A tyrosine on one of the target's helices stood out in the binding site, with an arginine one turn away and a polar loop just beyond it. The target was a helix-turn-helix protein from Treponema, possibly a single domain of it, and the binder was a 78-residue minibinder. All structures and outcomes here were computed, and none was confirmed by experiment.

Target sequence: MDFSKHLKSEIDYSGLSYKELSQKSGVAERALYTYVATKNPSMPPADVTYKIARALGVSVEYLVTGGTEKTPQIPAETRFVAETFNTLSENDKKSVIALLKEMKSHR

Starting binder: SLSAENMSDEEADRMFNELVRHQSPNVLSLTEIKVAKEVYEMMLAKAEKEGDPEAKDLKNIVLILQAFIEEKKAILAQ

The two are predicted to dock like this:
Amino acid sequence: MDFSKHLKSEIDYSGLSYKELSQKSGVAERALYTYVATKNPSMPPADVTYKIARALGVSVEYLVTGGTEKTPQIPAETRFVAETFNTLSENDKKSVIALLKEMKSHR
Amino acid sequence: SLSAENMSDEEADRMFNELVRHQSPNVLSLTEIKVAKEVYEMMLAKAEKEGDPEAKDLKNIVLILQAFIEEKKAILAQ
């Protein structure tokens, strides 16, 4: 994985200039250019990576991994259950949890 | 003539930024890249003397510019 190449792609996609990204992230503009260089790129420390990711509107994980196709996706059924659970009333959440506990105990 | 004495820090920044944005030494002459590196070396020396935390970034820029110089030399030798 090539962090500098992926970061440059995300900056280009964002439509922000390096100056604008510097202002939004609080990361020095000179430093930003060292992170996207193709030769001898610098790797930003974690706190700087977080600031850049937040300014770009992406997760740190996405920025670091490049969203590679080899990364397993959360199955659609799992995502549906999680998202639906979050919309449930407290009583319905309790009922779902109780059901899941019961099903787990039969294993 | 172009020299480190007559290139401003802003001009050196512009040259470095263009090299990185285009990912190619072909956007500048070998002399331009070398002089830009000299300007950053002067900035680095000052930052190190003053204990400026920017020294790390300046050192990295010098290394990047050296790599572009080597690539430009290889292209010109073809």

In the starting model, Phe16, Asn17 and Val20 on binder helix 1 lay against the target's Tyr33, while binder Asp13 and Glu54 formed salt bridges with target Arg30. Binder helix 3 ran past target Thr34 to the loop carrying Lys39, Asn40 and Ser42. Each step mutated the parent, meaning the best design up to that point.

## Step 1

With p.Phe16Tyr, predicted binding went down sharply. Phe16 on binder helix 1 had rested against target Tyr33, and the variant could not be placed reliably. Tyrosine adds only a hydroxyl, which suggested that a polar tip was poorly tolerated there. The parent was kept.

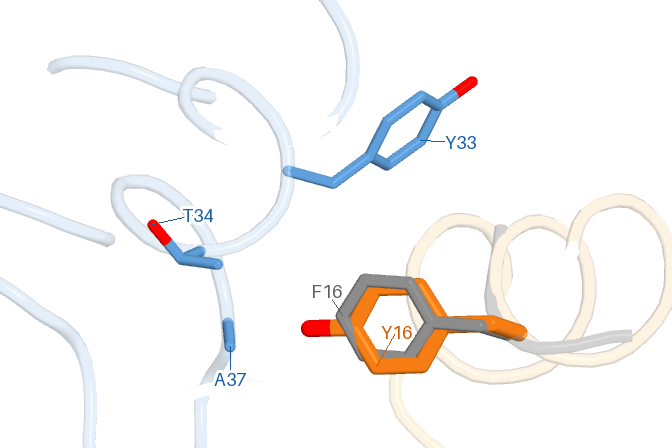
The p.Phe16Tyr variant laid onto the parent's pose near target Tyr33, Thr34 and Ala37, with the old side chain gray, the new one orange and target residues blue. The close-ups each come from a single predicted structure, whose polar contacts are dashed; only those that persist from model to model count as bonds in the text.

## Step 2

According to the prediction, the p.Asn17Val and p.Phe68Gln variant bound far worse than the parent. Binder Asn17 had touched target Tyr33, and binder Phe68 had lain along target Lys39. No dependable pose emerged. Valine's weak helix preference or the loss of the aromatic ring could have been responsible.

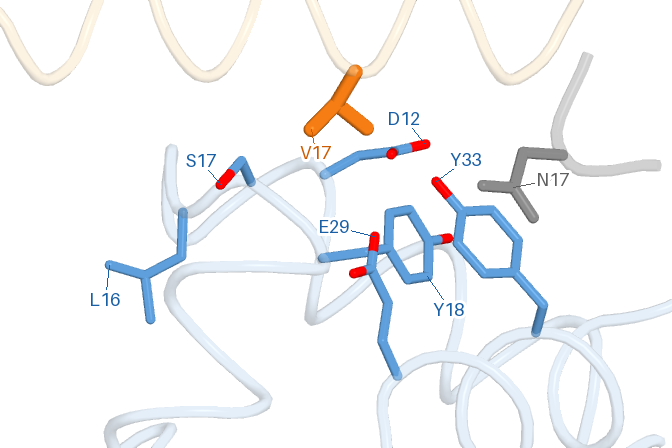
Mutation p.Asn17Val on the parent's pose, with target Tyr18, Glu29, Tyr33 and neighbours.

## Step 3

After p.Gln23Gly, the complex was expected to form more readily. Gln23, in a binder loop, had contacted target Lys8 and Thr38, whereas glycine only grazed Thr38. Binder Arg21 gained a backbone hydrogen bond to target Lys8, although binder Leu63 lost its own to target Asn40 and binder Phe68 came off target Lys39. Glycine's flexibility may have let the loop settle more comfortably. This variant became the parent.

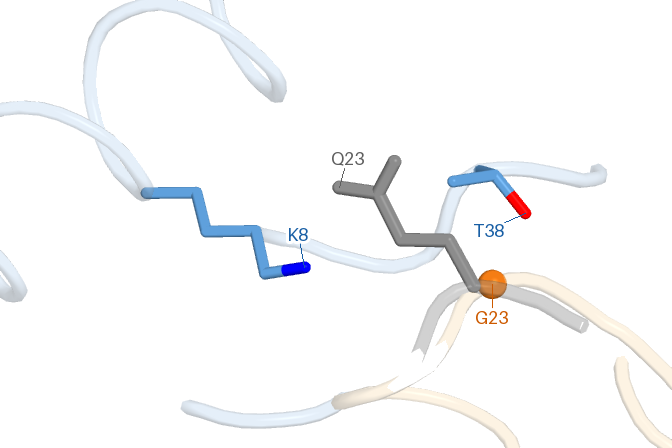
Mutation p.Gln23Gly beside target Lys8 and Thr38.

## Step 4

Mutations p.Asn60Tyr and p.Ile64Met: predicted binding far down against the parent. On binder helix 3, Asn60 had hydrogen-bonded to target Ser42, and Ile64 had nestled among target Thr34, Ala37 and Asn40. The variant's placement was uncertain. Either the bulky ring or the longer methionine might have disturbed this close fit.

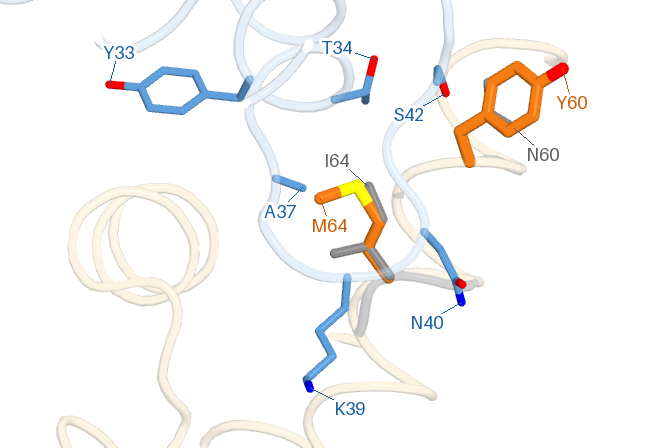
Mutations p.Asn60Tyr and p.Ile64Met on the parent's pose, with target residues including Thr34, Ala37, Asn40 and Ser42.

## Step 5

The pair p.Arg21Ala and p.Glu71Gly fell far short of the parent in predicted binding. Arg21 on binder helix 1 had hydrogen-bonded to target Lys8 and Tyr33, and Glu71 on helix 3 had formed a salt bridge with target Lys39. No trustworthy complex resulted, plausibly because polar side chains were removed or glycine loosened the helix.

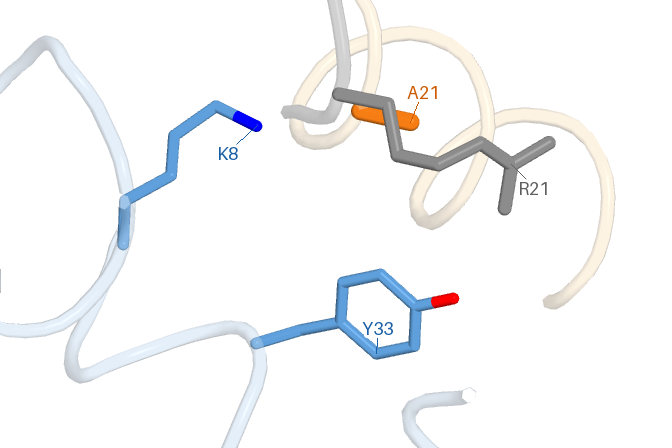
Mutation p.Arg21Ala beside target Lys8 and Tyr33.

## Step 6

With p.Leu58Asp and p.Leu63Thr, predicted binding dropped steeply. Both leucines on binder helix 3 had only brushed the target. Asp58 now formed a salt bridge with target Arg30, and Thr63 sat against target Asn40. Binder Tyr40 and Phe68 also gained contact with target Arg30 and Lys39, respectively. These gains did not explain the drop; losing the leucines may have weakened the binder's own fold.

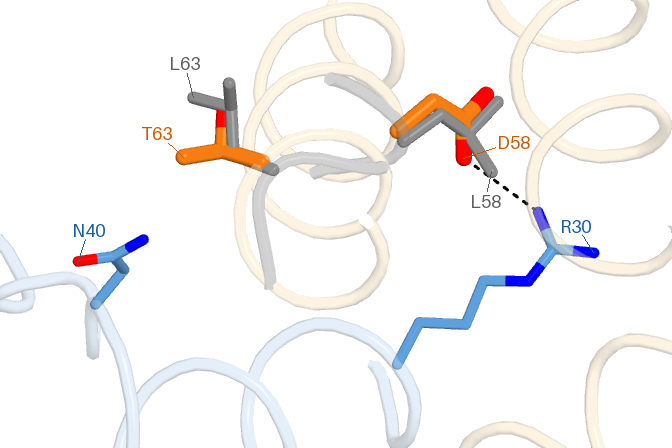
Mutations p.Leu58Asp and p.Leu63Thr with target Arg30 and Asn40.

## Step 7

The p.Ala67Ile and p.Phe68Asp variant was predicted to bind much worse than the parent. On binder helix 3, Ala67 had sat against target Lys39, and Phe68 had skimmed target Thr38. The new pose was unreliable. Isoleucine may have crowded the target loop, or aspartate may have destabilised the binder helix.

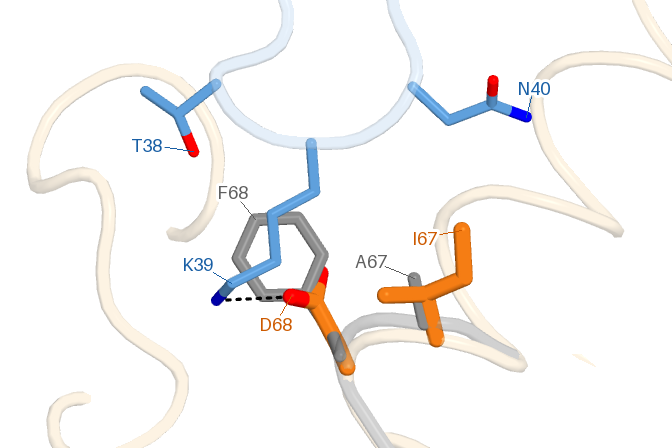
Mutations p.Ala67Ile and p.Phe68Asp with target Thr38, Lys39 and Asn40.

## Step 8

After p.Asp13Tyr and p.Asp57Ile, the complex was expected to form far less readily. Asp13 on binder helix 1 had paired with target Arg30, and Asp57 on helix 3 had touched target Ala31. No clear binding mode remained, perhaps because negative charge was stripped from around the arginine.

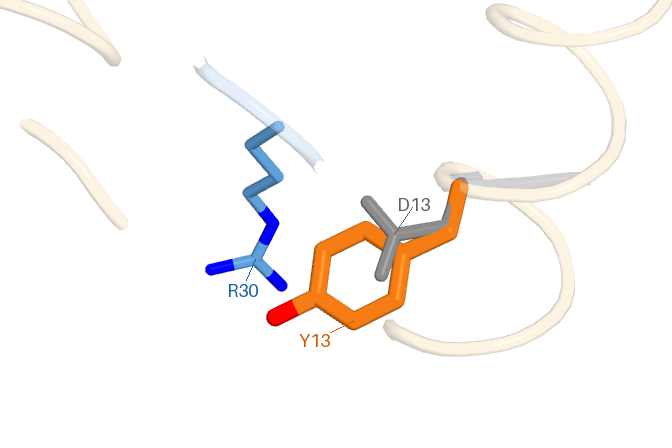
Mutation p.Asp13Tyr on the parent's pose, beside target Arg30.

## Step 9

Mutations p.Asp57Ser and p.Ala67Ile: computed binding down heavily against the parent. These binder helix 3 positions had contacted target Ala31 and Lys39, respectively, and their new contacts could not be established. Isoleucine at 67 had now appeared in two losses, consistent with crowding, though neither isolated it.

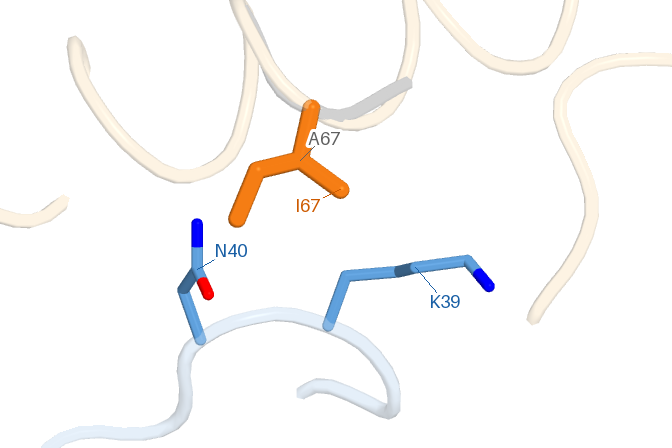
Mutation p.Ala67Ile on the parent's pose, beside target Lys39 and Asn40.

## Step 10

The pair p.Asp13Trp and p.Asn60Gln greatly underperformed the parent in the prediction. Binder Asp13 had supplied a salt bridge to target Arg30, and binder Asn60 a hydrogen bond to target Ser42. The variant found no convincing pose. Tryptophan's lack of charge or glutamine's extra length could each have spoiled a polar pairing.

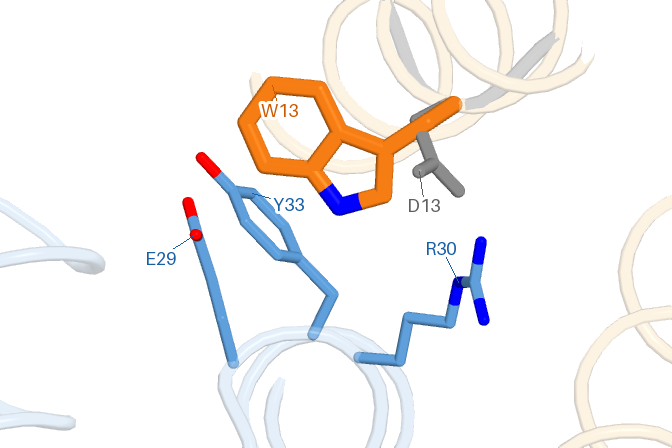
Mutation p.Asp13Trp on the parent's pose, with target Glu29, Arg30 and Tyr33.

## Step 11

With p.Leu58His and p.Glu71Gln, modelled binding fell markedly. On binder helix 3, Leu58 had scarcely reached target Arg30, while Glu71 had paired with target Lys39. The resulting complex was too uncertain to interpret. Neutralising the glutamate, or putting a polar ring in leucine's place, may have caused the loss.

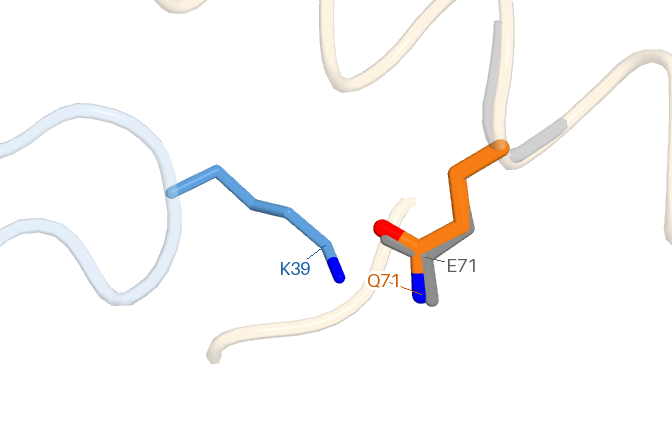
Mutation p.Glu71Gln on the parent's pose, beside target Lys39.

## Step 12

According to the prediction, the p.Ile64Leu variant bound far worse than the parent. Ile64 on binder helix 3 had fitted among target Thr34, Ala37 and Asn40, and leucine gave no reliable pose. Since the two are hydrophobic isomers, shape probably mattered here, a reading that also fitted the methionine in step 4.

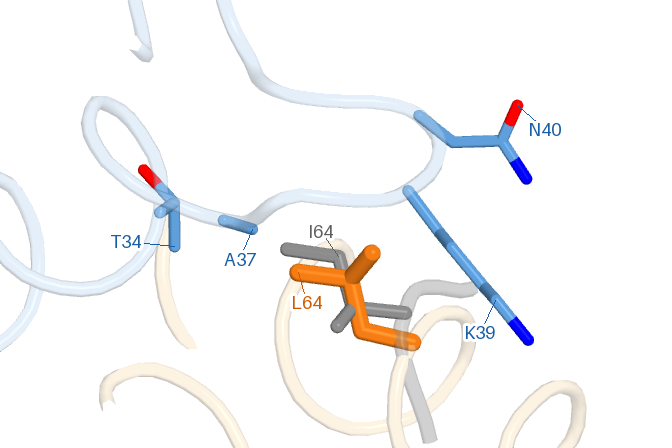
Mutation p.Ile64Leu with target Thr34, Ala37, Lys39 and Asn40.

## Step 13

After p.Phe16Ala, the complex was expected to form much less readily. The mutation removed the ring that binder helix 1 had pressed against target Tyr33, and the binder's position became uncertain. Together with step 1, this suggested a need for a large side chain without a polar tip.

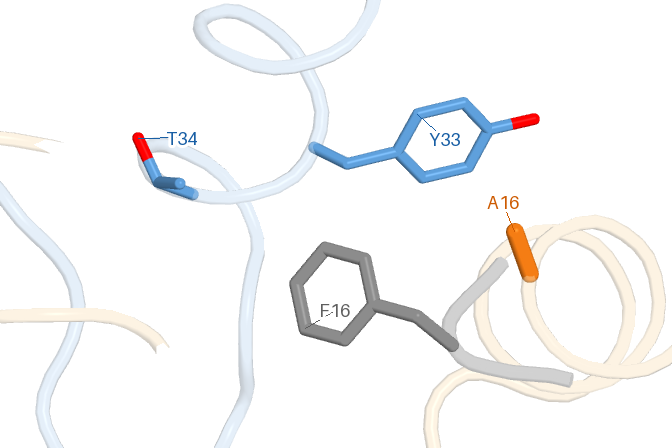
Mutation p.Phe16Ala on the parent's pose, beside target Tyr33 and Thr34.

## Step 14

Mutations p.Tyr40Phe and p.Glu71Ser: predicted binding far below the parent's. Tyr40 on binder helix 2 had made only glancing contact with target Arg30, and binder Glu71 had held its salt bridge to target Lys39. No credible pose was found. Every replacement of Glu71 had accompanied a loss, but always alongside another mutation.

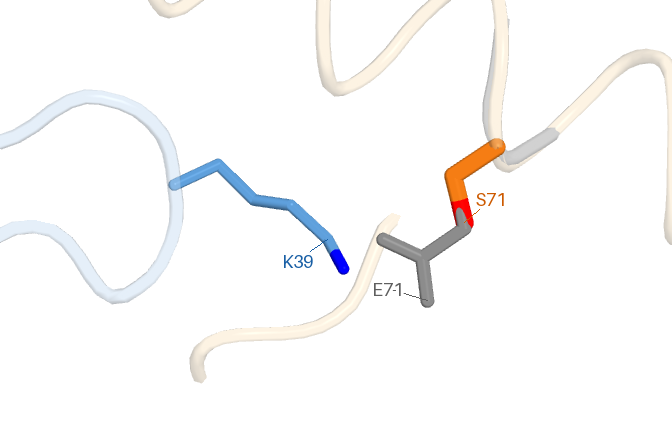
Mutation p.Glu71Ser on the parent's pose, beside target Lys39.

## Step 15

The pair p.Asn17Phe and p.Leu63Phe greatly outperformed the parent in the prediction. On binder helix 1, Asn17 had contacted target Tyr33, whereas Phe17 spread across Glu29, Arg30 and Tyr33. On helix 3, Leu63 had only brushed target Asn40, whereas Phe63 lay against it and restored the backbone hydrogen bond. Binder Arg21 also closed onto target Tyr33. The broad rings probably covered more of the target's surface, though their separate contributions were unknown. Both were carried into the new parent.

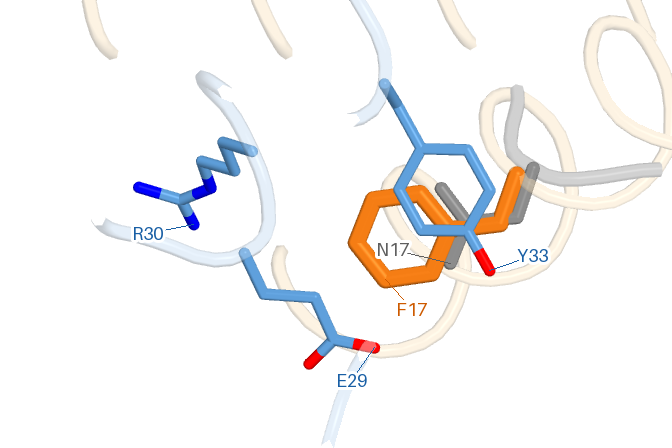
Mutation p.Asn17Phe with target Glu29, Arg30 and Tyr33.

## Step 16

With p.Ala67His, predicted binding went down sharply. Ala67 on binder helix 3 had contacted target Lys39, but histidine met Asn40 instead. Binder Phe63 lost its backbone hydrogen bond, and binder Arg21 and Asn60 lost their packing against target Tyr33 and Thr34, respectively. The larger side chain may have nudged the binder out of position, in keeping with the isoleucine variants. The parent was kept.

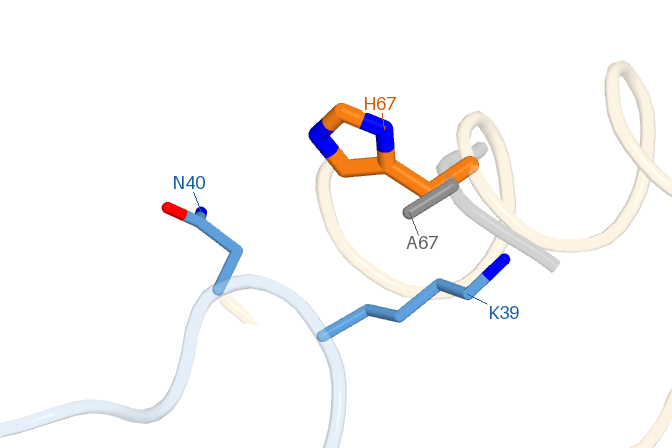
Mutation p.Ala67His beside target Lys39 and Asn40.

## Design and interface preferences

The best design came from step 15. It carried p.Asn17Phe, p.Gln23Gly and p.Leu63Phe, and was predicted to bind far better than the start, with a confidently modelled interface.

Final binder: SLSAENMSDEEADRMFFELVRHGSPNVLSLTEIKVAKEVYEMMLAKAEKEGDPEAKDLKNIVFILQAFIEEKKAILAQ

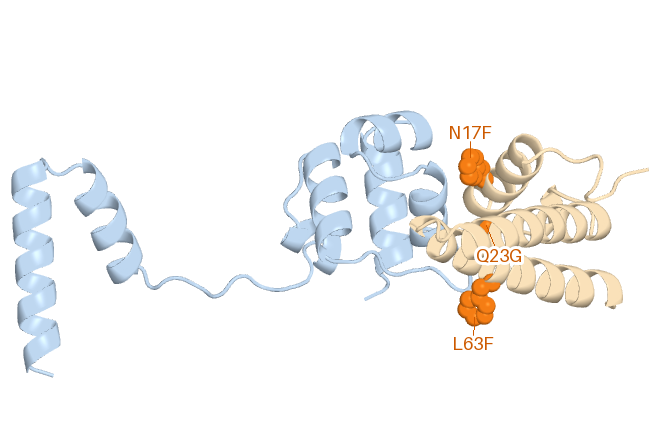
The whole final complex, with the target pale blue, the binder pale orange and side chains that differ from the start as orange spheres.

The predictions favored a nonpolar cluster around target Tyr33, made of binder Phe16, Phe17 and Val20 and edged by a hydrogen bond from Arg21. On binder helix 3, they favored Ile61 and Ile64 against target Thr34, Phe63 against target Asn40, and a small Ala67 beside target Lys39. Glycine was preferred to glutamine at binder loop position 23. The phenylalanines at 17 and 63 were supported only as a pair.

Around this core, the favored design kept acidic Asp13 and Glu54 at target Arg30, Asp57 at target Ala31, and Asn60 hydrogen-bonded to target Ser42. Binder Glu71 still lay against target Lys39, though without a salt bridge in the final model. None of these polar positions was mutated alone, so their individual importance was less certain.

The predictions argued most directly against shrinking or hydroxylating binder Phe16, changing the branching of Ile64, and enlarging Ala67. They also disfavored replacing the leucines at 58 and 63 together with polar residues, even though that added contacts with the target.